User: One acidic residue stands out on this target: an aspartate with a run of leucines and alanines nearby. What does a small helical binder need in order to hold that surface? The target is a HipA-like kinase domain-containing protein from Alteromonadales, and the binder is a 65-residue minibinder.
Target sequence: MINIIEIKQKMTQGKTEPWLCLGDDNNEYVVKRLNATFKGCLYEWIAANLGQRYGLAIPDCALVYVDESLVEYDIDLLVGLGSGVAFASRLQPDLQEVNVNLLRRADKQILTDLFMFDNWIQNGDRTLTEAGGNPNLYFNLASNNLVVFDHNLAFEQDFNIEEHKKLHVSSFLFRGQTDMFEPMFEKQMYVDKFTNALDGLDAIIATIPDEWLQEIPDALGEIDRIRVVLGAYNHDDFWRALQ
Starting binder: MEYLRRIYVRFVRIYARKAAEADDEDREMYEEYLADAERRLADVEEEYRRRHGGGEAYEEFLADR

A model of the two together, with the target as the first chain:
């Protein structure tokens, strides 16, 4: 487990307001714990690991330890992080948050894959329209690749596929089409991607810290609910809703 | 099956501790969670035995943490 050796600054962008930290491996991390809630950390851990297996460009994620000595004399750190095991994402340099112009230049297959992934994990928090939004999607200026992160609001109980179709950062690709997802050859590709990602699910769940599980009301029930959500693609209703 | 067993062993441990520490109002709830986790653990162990038989493989499966 990586130990945090320095907490550098609060990152004021985003709703969670995570902390930039230095690990004992000399890497910088964007760190969340209490500020994302333990349930949010559980969602992020599962979704980020599934997304990497699915093939999205998600920064390396780790579990890190925040020692009491780093936070005990700073009330903002006590409330925002506290001492214990935290979710960490490797800091990525040279990112620009996407806007409509950058999205027009982006790889359409990657945007379609992202739409399907966010539908699968019930994440409605990645939005962009001409009126603005919360894209949670970045363009790496050096590599010209899309970078995907920030999944602590995945597995939404009030997720709405009709709103997802309208508001998702990729939705402009699908405006005016009668059937965005064509017959079975495209469906089967996504069935295979979901299935291959899910092969790792129990291994991912087995790494969730006991500290998080003990603080989440009915954590075992939450895991059951997540399994039901992730299995929905096995039923025709999942695919029919996309038409 | 090894990861699933590990998960349920951990929940049995968590809920046993929570039930022992709980006040009277919460203890019944955690005892119900504990009983459910124990049933799931037993089901996974019996399914493994059914698929692979008893003996050394089964005992190694039970020893996995």
């Amino acid at each position: 487990m990586i130990n945090i050796i320095e907490i550098k600054q609060k990152m004021t962008q985003g709703k969670t307001e995570p902390w930039l930290c230095l690990g004992d491996d000399n890497n910088e991390y964007v760190v969340k714990r209490l500020n994302a809630t333990f349930k949010g950390c559980l969602y992020e851990w599962i979704a980020a690991n599934l997304g990497q297996r699915y093939g999205l460009a998600i920064p390396d994620c780790a579990l890190v330890y925040v020692d009491e000595s780093l936070v005990e004399y700073d009330i903002d750190l006590l409330v925002g992080l506290g001492s214990g095991v935290a979710f960490a994402s490797r800091l990525q340099p040279d990112l620009q948050e996407v806007n409509v112009n950058l999205l027009r230049r982006a790889d359409k297959q990657i945007l379609t894959d992202l739409f399907m992934f966010d539908n699968w994990i019930q994440n409605g928090d990645r939005t962009l329209t001409e009126a603005g939004g919360n894209p949670n999607l970045y363009f790496n200026l050096a590599s010209n690749n899309l970078v995907v992160f920030d999944h602590n609001l995945a597995f939404e109980q009030d997720f709405n596929i009709e709103e997802h179709k309208k508001l998702h950062v990729s939705s402009f690709l699908f405006r005016g089409q009668t059937d965005m997802f064509e017959p079975m050859f495209e469906k089967q590709m996504y069935v295979d991607k979901f299935t291959n990602a899910l092969d790792g699910l129990d291994a991912i769940i087995a790494t969730i810290p006991d500290e998080w599980l003990q603080e989440i009301p009915d954590a075992l029930g939450e895991i059951d609910r997540i399994r039901v959500v992730l299995g929905a693609y096995n039923h025709d209703d999942f695919w029919r809703a996309l038409q | 099956m090894e990861y699933l067993r590990r998960i349920y062993v951990r929940f049995v441990r968590i809920y046993a501790r929570k039930a022992a520490e709980a006040d009277d109002e919460d203890r019944e709830m955690y005892e119900e969670y504990l009983a459910d986790a124990e049933r799931r653990l037993a089901d996974v162990e019996e399914e493994y035995r059914r698929r692979h038989g008893g003996g050394e493989a089964y005992e190694e499966f039970l020893a996995d943490r």

Reply: The aspartate is the target's Asp210. In the starting design, Arg10 on the binder's first helix forms a salt bridge with it and hydrogen-bonds to the backbone of the target's Ala206 and Ile208. Beside it, the binder's Phe11 packs against the target's Leu213, Ala219, Leu220 and Ile223. On the second helix, Arg40 pairs with the target's Asp224. The structures and the verdicts on binding alike come from a prediction model, not from laboratory measurement. Each design below is compared with the incumbent, meaning the best design so far.

User: Take a first design with three mutations: valine in place of Ile7, tyrosine in place of Phe11 and glutamate in place of Asp36. How does it compare with the starting binder?

Reply: It is predicted to be strongly damaging, so the starting binder remains the incumbent. Ile7 had packed on the target's Asp202, Ile205 and Ala206, and Phe11 on its greasy patch, while Asp36 made only slight contact with Leu220. The model no longer places the binder reliably, so no new contacts can be read. A hydroxyl on the ring at position 11 may suit that nonpolar patch poorly, but the three mutations are not separated.

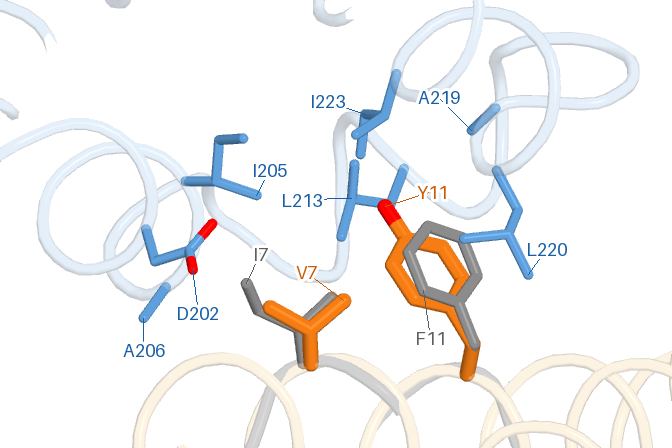
Tyrosine in place of Phe11 and valine in place of Ile7, near the target's Leu213, Leu220 and Ile223; old side chains are gray, new ones orange and target residues blue. Dashes in these pictures mark polar contacts in a single prediction; the text follows the consensus of the predictions, so the two can differ.

User: Next, from the same starting binder: glycine in place of Leu4, lysine in place of Arg10, leucine in place of Ile14 and arginine in place of Asp36. What happens?

Reply: This design scores above the starting binder and becomes the incumbent. Lys10 keeps the salt bridge with the target's Asp210 and both backbone hydrogen bonds, and adds packing on Leu213. Leu14 still packs on Leu213 and Gln214 but leaves Asp210. On the second helix, Arg36 now pairs with the target's Asp218 and packs on Leu220. Swapping an acid for a base near an acidic residue plausibly helps, though the gain belongs to the group. Gly4 touches the target as lightly as Leu4 did.

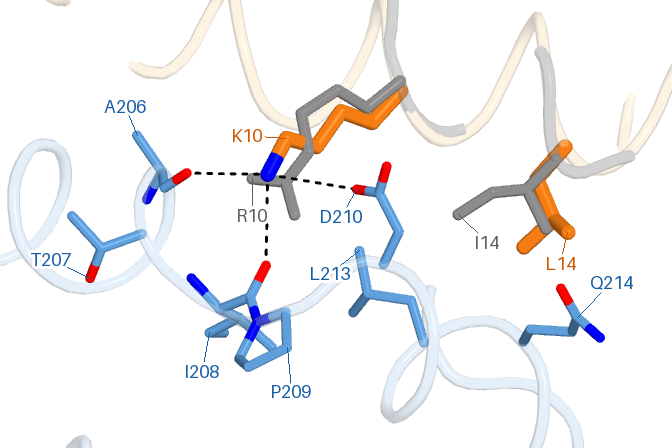
Lysine in place of Arg10 and leucine in place of Ile14, near the target's Ile208, Asp210 and Leu213.

User: With that incumbent, what about alanine in place of Lys10, threonine in place of Arg36 and glutamate in place of Ala42?

Reply: The design scores far below the incumbent, which stays. Lys10 had held Asp210, the backbone of Ala206 and Ile208, and Leu213; Arg36 had held Asp218 and Leu220. Ala42 had no steady contact to lose. No dependable binding arrangement is predicted for the variant. A likely reason is the removal of two positive charges that faced target aspartates, though their shares cannot be told apart.

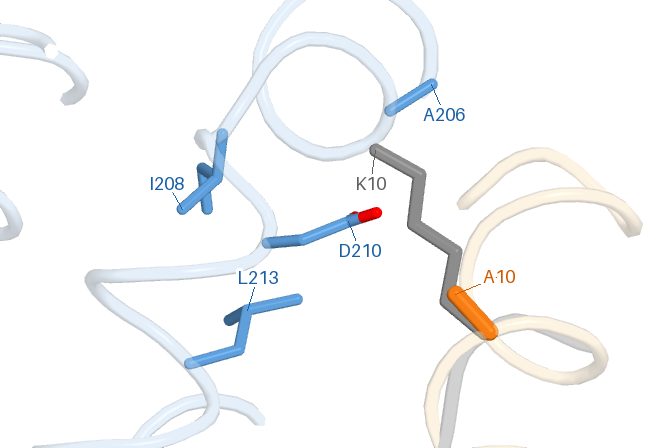
Alanine in place of Lys10, with the variant laid onto the earlier design's pose, near the target's Ala206, Ile208, Asp210 and Leu213.

User: Now a single mutation: phenylalanine in place of Leu14, in the middle of the first helix. Does the ring help?

Reply: It is predicted to be damaging, and the incumbent is kept. Leu14 packed on the target's Leu213 and Gln214; Phe14 packs on Gln214 alone. Nearby, Lys10 loses its hydrogen bond to the backbone of Ile208, Ile7 loses Leu213, and Arg6 loses Ala206. The bulkier aromatic side chain probably fits this spot less well than leucine. Since nothing else changed, the loss can be assigned to this mutation.

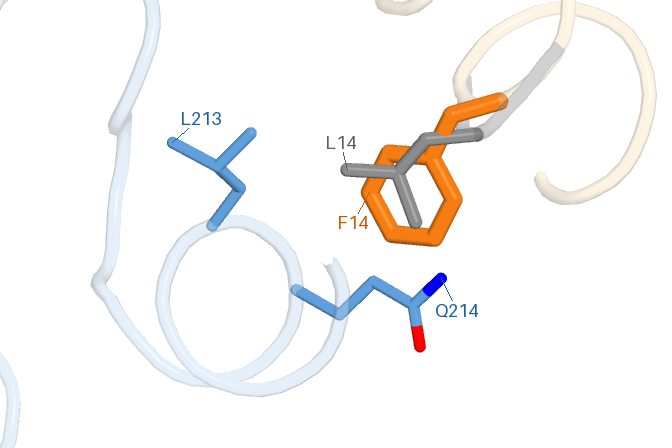
Phenylalanine in place of Leu14, near the target's Leu213 and Gln214.

User: Suppose the same phenylalanine in place of Leu14 comes with asparagine in place of Glu2 and phenylalanine in place of Arg40.

Reply: That combination is computed to be highly unfavorable, and the incumbent holds. Glu2 only grazed the target's Asp202 and Ala203, whereas Arg40 formed a salt bridge with Asp224. The model loses confidence in where the binder sits. Phe14 alone cost less, so the companions seem to add to the harm; an uncharged ring at position 40 cannot pair with Asp224, which may be part of it.

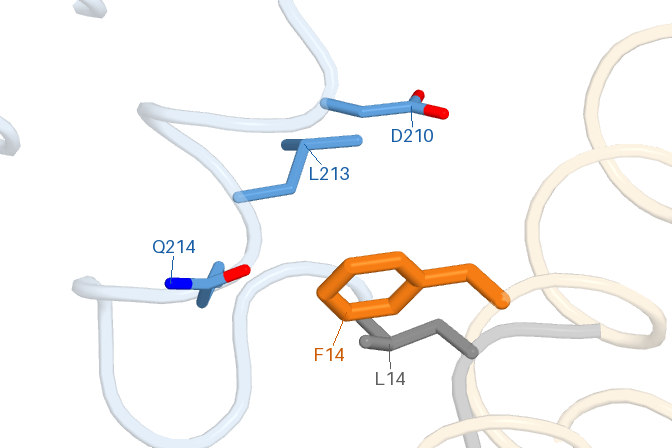
Phenylalanine in place of Leu14, near the target's Asp210, Leu213 and Gln214.

User: What about four together: asparagine in place of Gly4, valine in place of Tyr15, asparagine in place of Tyr33 and histidine in place of Arg36?

Reply: This design scores far below the incumbent, so nothing is carried forward. Tyr15 had packed on the target's Leu220 and hydrogen-bonded to its backbone. On the second helix, Tyr33 packed on Asp218 and Arg36 paired with it, while Gly4 made only faint contact. The variant has no trustworthy pose. Valine cannot replace tyrosine's side-chain hydrogen bond, and histidine is a less dependable positive charge than arginine; either could contribute.

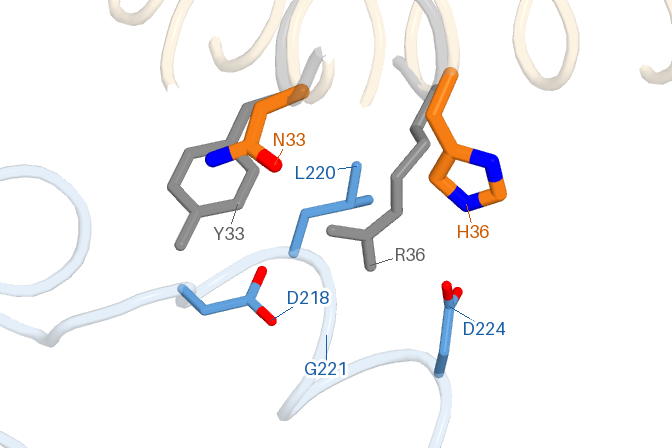
Histidine in place of Arg36 and asparagine in place of Tyr33, with the variant laid onto the earlier design's pose, near the target's Asp218, Leu220 and Asp224.

User: Another single mutation: arginine in place of Tyr8, on the first helix. The target has acids nearby, so how does it fare?

Reply: It is predicted to be severely damaging, and the incumbent stays. Tyr8 packed on the target's Leu220 and hydrogen-bonded to its Arg227. With Arg8, the interface is no longer predicted with any certainty. The probable problem is a positive charge placed near the target's own Arg227, along with the loss of an aromatic ring beside Leu220. Here the mutation stands alone, so the result is its own.

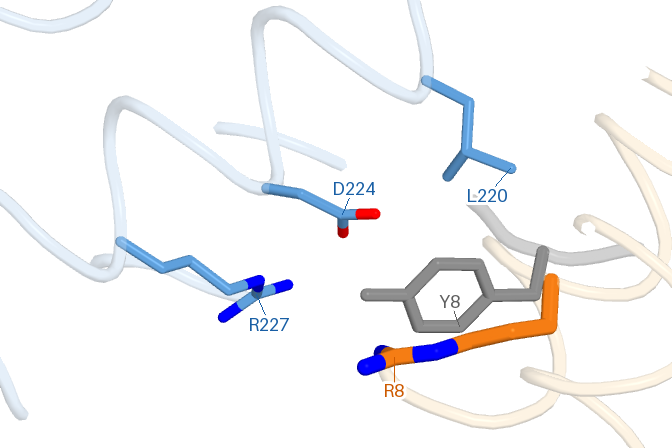
Arginine in place of Tyr8, near the target's Leu220, Asp224 and Arg227.

User: Try aspartate in place of Tyr3, valine in place of Lys10 and aspartate in place of Arg36.

Reply: The three are jointly computed to be very unfavorable, leaving the incumbent in place. Tyr3 made only a light contact with the target's Asp202, but Lys10 and Arg36 paired with Asp210 and Asp218. The model finds no settled pose. Valine has no charge to offer Asp210, and an aspartate at position 36 would probably repel Asp218. What Asp3 does by itself remains open.

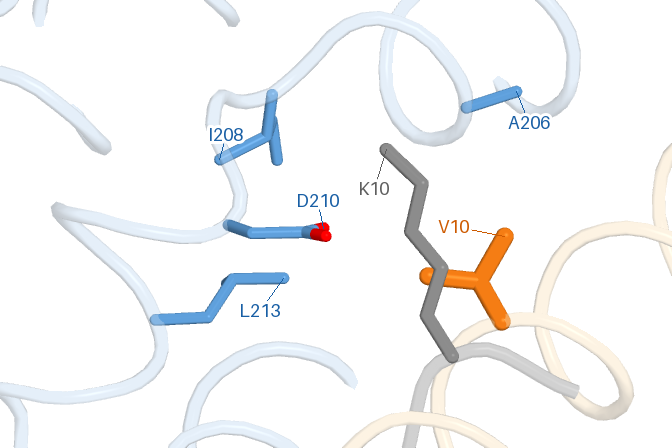
Valine in place of Lys10, near the target's Ala206, Ile208, Asp210 and Leu213.

User: And asparagine in place of Lys10, threonine in place of Ala37 and asparagine in place of Arg40?

Reply: This one also scores far below the incumbent, which is retained. Lys10 had its salt bridge with Asp210, its backbone hydrogen bonds and its packing on Leu213; Arg40 had its salt bridge with Asp224. Ala37 merely brushed Leu220. The predicted arrangement becomes unreliable. Asparagine is polar but uncharged, so it likely cannot stand in for either base, although the mutations were not tested apart.

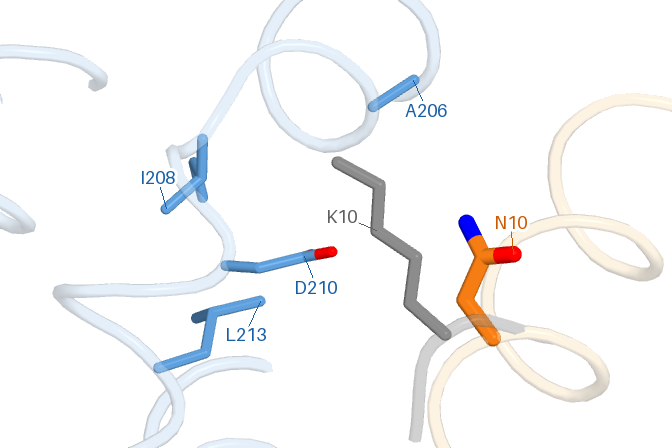
Asparagine in place of Lys10, near the target's Ala206, Ile208, Asp210 and Leu213.

User: Now aspartate in place of Tyr3 by itself, near the start of the first helix.

Reply: It is predicted to be advantageous, and this design becomes the incumbent. Tyr3 had only skimmed the target's Asp202; Asp3 packs on Asp202 and Ala203. Ile7 regains packing on Asp202 and Ala206 but gives up Leu213, and Tyr15 gains a hydrogen bond to the backbone of Ala219. Arg6 loses Ala206. Charge does not explain the gain, since Asp3 lies beside another acid, and the contacts leave the cause unsettled.

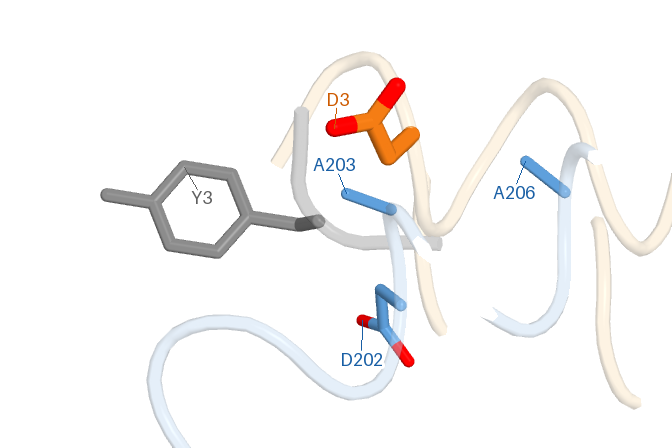
Aspartate in place of Tyr3, with the old binder laid onto the new pose, near the target's Asp202, Ala203 and Ala206.

User: From there, consider leucine in place of Phe11, alanine in place of Lys18 and tyrosine in place of Arg36.

Reply: The design is computed to be strongly unfavorable, and the incumbent with Asp3 remains. Phe11 had covered the target's Leu213, Ala219, Leu220 and Ile223. Lys18 had packed on Gln214 and hydrogen-bonded to its backbone, and Arg36 had paired with Asp218. None of these contacts can be confirmed in the variant. Leucine is greasy but smaller than phenylalanine, so it may cover less of the patch; the other two losses could matter as much.

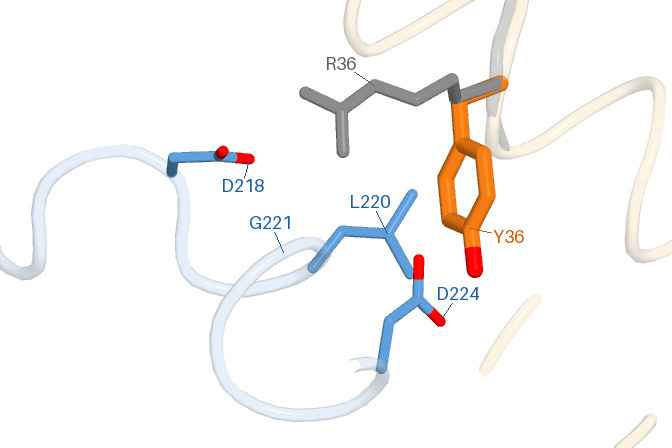
Tyrosine in place of Arg36, with the variant laid onto the earlier design's pose, near the target's Asp218, Leu220 and Asp224.

User: Then leucine in place of Gly4, isoleucine in place of Leu14 and glutamine in place of Tyr33. The first two restore the starting residues.

Reply: Together they score above the incumbent, so this design takes over. Ile14 packs on the target's Asp210, Leu213 and Gln214, one residue more than Leu14 reached. Arg13 gains a salt bridge with Asp210, Lys10 packs on Leu213, and Arg40 packs on Leu220. There are costs: Tyr8 loses its hydrogen bond to Arg227, Lys10 loses the one to the backbone of Ala206, Tyr15 stops packing on Leu220, and Gln33 touches Asp218 only lightly. A branched side chain may suit position 14, but no single mutation can claim the gain.

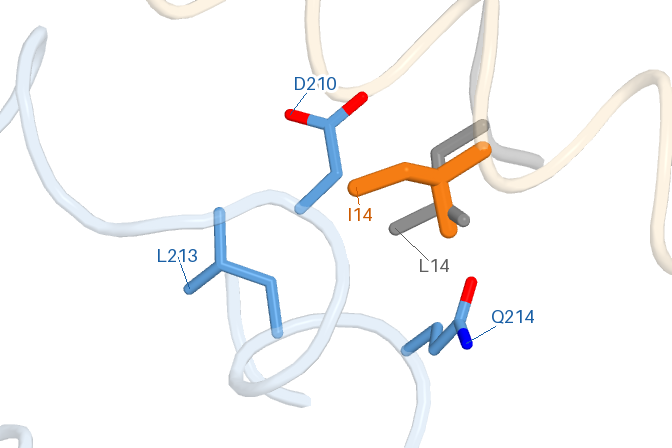
Isoleucine in place of Leu14, near the target's Asp210, Leu213 and Gln214.

User: What if that incumbent takes leucine in place of Lys10, valine in place of Ile14, phenylalanine in place of Tyr15 and glutamate in place of Arg36?

Reply: That is predicted to be heavily damaging, and the incumbent is unchanged. Lys10 had paired with Asp210, and Arg36 with Asp218; Ile14 had packed on Asp210, Leu213 and Gln214, while Tyr15 made slight contacts. The binder's placement can no longer be trusted. Leucine might still pack on Leu213 but offers no charge to Asp210, and glutamate would face Asp218 with like charge. Those are reasonable suspects, not proven ones.

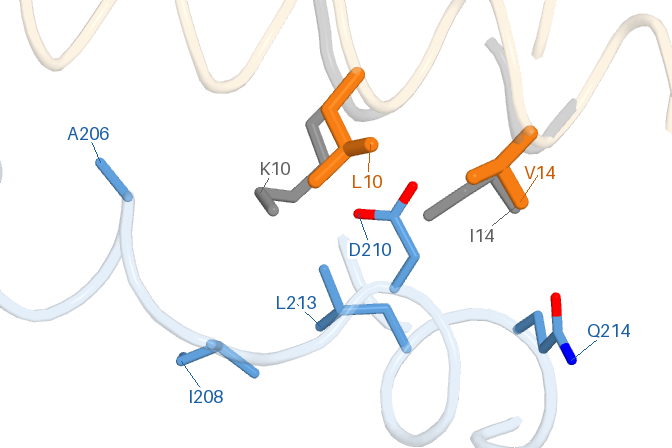
Leucine in place of Lys10 and valine in place of Ile14, with the variant laid onto the earlier design's pose, near the target's Ile208, Asp210 and Leu213.

User: And glutamate in place of Asp3, phenylalanine in place of Ile7, isoleucine in place of Phe11 and lysine in place of Arg40?

Reply: The design scores far below the incumbent, which stands, yet its contacts can still be read. Glu3 keeps Asp202 and Ala203, and Lys40 keeps its salt bridge with Asp224 but loses Leu220. Phe7 packs on Ile205, Leu213 and Ile223, no longer on Asp202 or Ala206. Ile11 keeps only Leu213 of Phe11's four partners. Arg13 also loses Asp210, and Arg17 loses its hydrogen bond to Gln214. Isoleucine's smaller size probably leaves the patch less covered, though the full loss is shared.

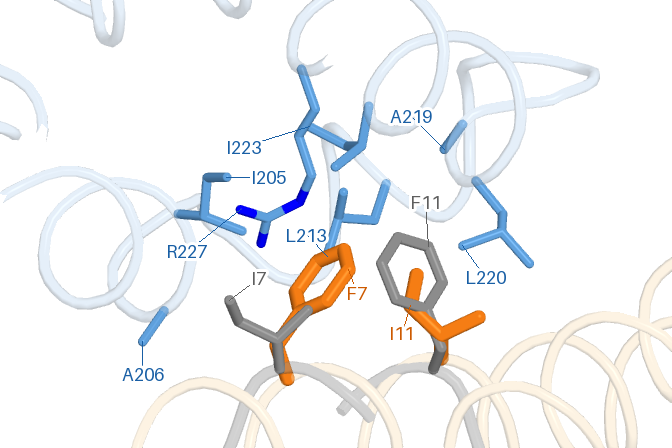
Phenylalanine in place of Ile7 and isoleucine in place of Phe11, near the target's Ile205, Leu213, Leu220 and Ile223.

User: Next: asparagine in place of Asp3, phenylalanine in place of Leu4, aspartate in place of Arg13 and aspartate in place of Ala37.

Reply: It is computed to be deeply unfavorable, and the incumbent carries on. Asp3 had packed on the target's Asp202 and Ala203, and Arg13 had paired with Asp210; Leu4 and Ala37 were marginal. No firm pose survives. The clearest suspect is position 13, where an acid replaces a base that faced Asp210 and would likely repel it, but the other three mutations cannot be cleared.

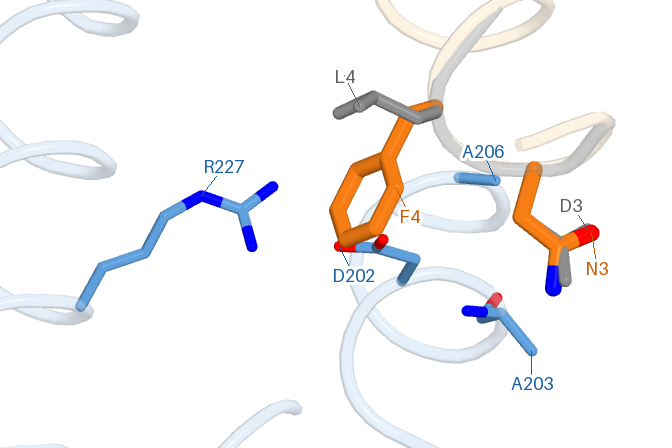
Asparagine in place of Asp3 and phenylalanine in place of Leu4, with the variant laid onto the earlier design's pose, near the target's Asp202, Ala203 and Arg227.

User: Lysine in place of Phe11, alone. Could a charge work there?

Reply: The mutation is predicted to be severely damaging, so Phe11 stays in the incumbent. Phe11 packed on Leu213, Ala219, Leu220 and Ile223. In the variant the binder is modelled in a different pose, where Lys11 pairs with the target's Glu163, away from the original site. A charged side chain is probably a poor match for the nonpolar patch, and with no other mutation present the effect belongs to position 11.

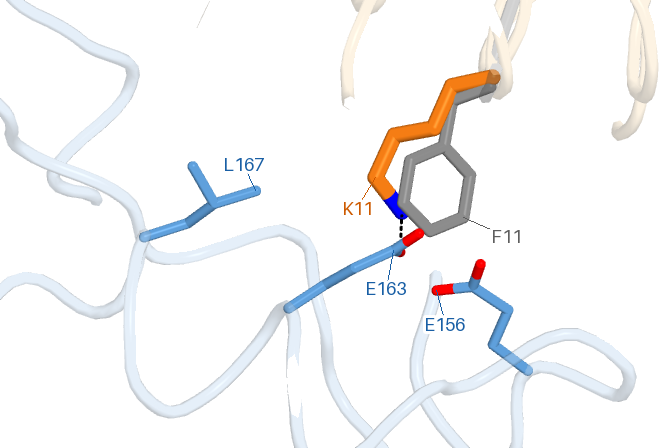
Lysine in place of Phe11, with the old binder laid onto the new pose, near the target's Glu156, Glu163 and Leu167.

User: Now valine in place of Ile7, isoleucine in place of Arg36, proline in place of Ala37 and proline in place of Arg40.

Reply: This design scores below the incumbent, though by less than many others, and is not carried forward. Val7 keeps all of Ile7's partners: Asp202, Ile205 and Ala206. The second helix loses more. Ile36 only grazes Leu220 and gives up the salt bridge with Asp218, while Pro40 has no steady contact in place of Arg40's hold on Asp224 and Leu220. Losing both positive charges plausibly accounts for much of the drop, but the prolines' effect on the helix is not isolated.

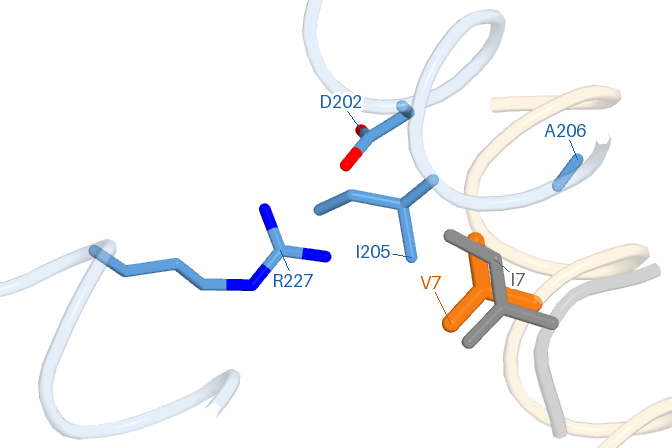
Valine in place of Ile7, near the target's Asp202, Ile205, Ala206 and Arg227.

User: And glutamine in place of Lys10, histidine in place of Arg17 and aspartate in place of Ala37?

Reply: The trio is predicted to be very damaging, and the incumbent keeps its place. Lys10 had paired with Asp210, packed on it and Leu213, and hydrogen-bonded to the backbone of Ile208. Arg17 had hydrogen-bonded to Gln214, and Ala37 barely met Leu220. The variant has no convincing pose. Glutamine is polar but lacks the charge to pair with Asp210, which is one likely factor among three changes.

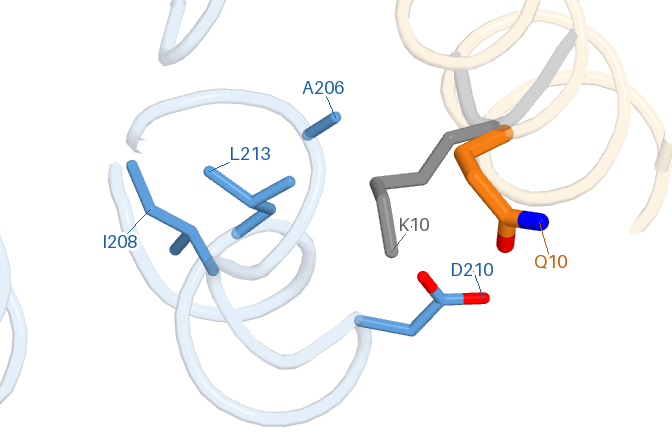
Glutamine in place of Lys10, with the variant laid onto the earlier design's pose, near the target's Ala206, Ile208, Asp210 and Leu213.

User: So which design comes out on top, and what does it teach about this target?

Reply: The best is the design that brought in Leu4, Ile14 and Gln33. It is predicted to be far better than the starting binder, from which it differs at four positions: Asp3, Lys10, Gln33 and Arg36.
Final binder: MEDLRRIYVKFVRIYARKAAEADDEDREMYEEQLARAERRLADVEEEYRRRHGGGEAYEEFLADR

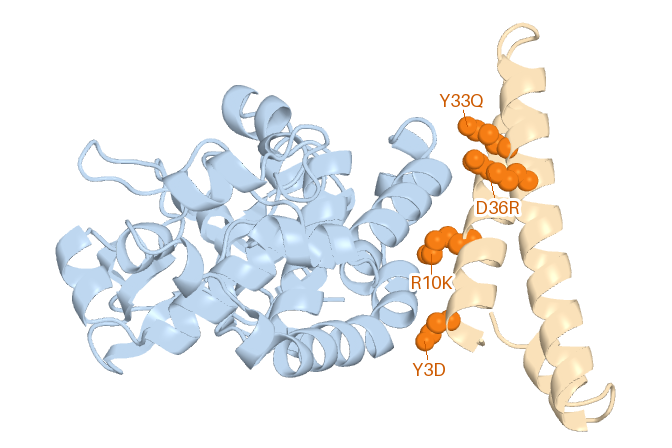
The whole final complex, with the target pale blue, the binder pale orange and the side chains that differ from the start shown as orange spheres.

User: What does this target want from a binder, then?

Reply: The predictions favor a first helix that sets a greasy face beside a positive one. Position 11 wants phenylalanine against Leu213, Ala219, Leu220 and Ile223. Lysine there fails by itself; tyrosine, leucine and isoleucine fail only in company, so the case against them is weaker. Position 8 favors tyrosine over arginine, also shown alone. Position 14 suits isoleucine or leucine, while phenylalanine is damaging on its own. Isoleucine serves at position 7; valine can keep its contacts, but appears only in losing groups.

Position 10 wants a long, positively charged side chain for Asp210. Arginine and lysine both serve, whereas every design with alanine, valine, asparagine, leucine or glutamine there loses, always alongside other mutations. On the second helix, arginines at 36 and 40 answer Asp218 and Asp224, and no replacement tried in the incumbent improves on them, though none was tested singly. Aspartate at position 3 helps by itself, for reasons the contacts leave unclear.

What to avoid, on these predictions, is a charge buried against the leucine patch, a positive charge in place of Tyr8 near Arg227, and the loss of bases that face the target's aspartates. Whether any of these designs truly binds remains unknown.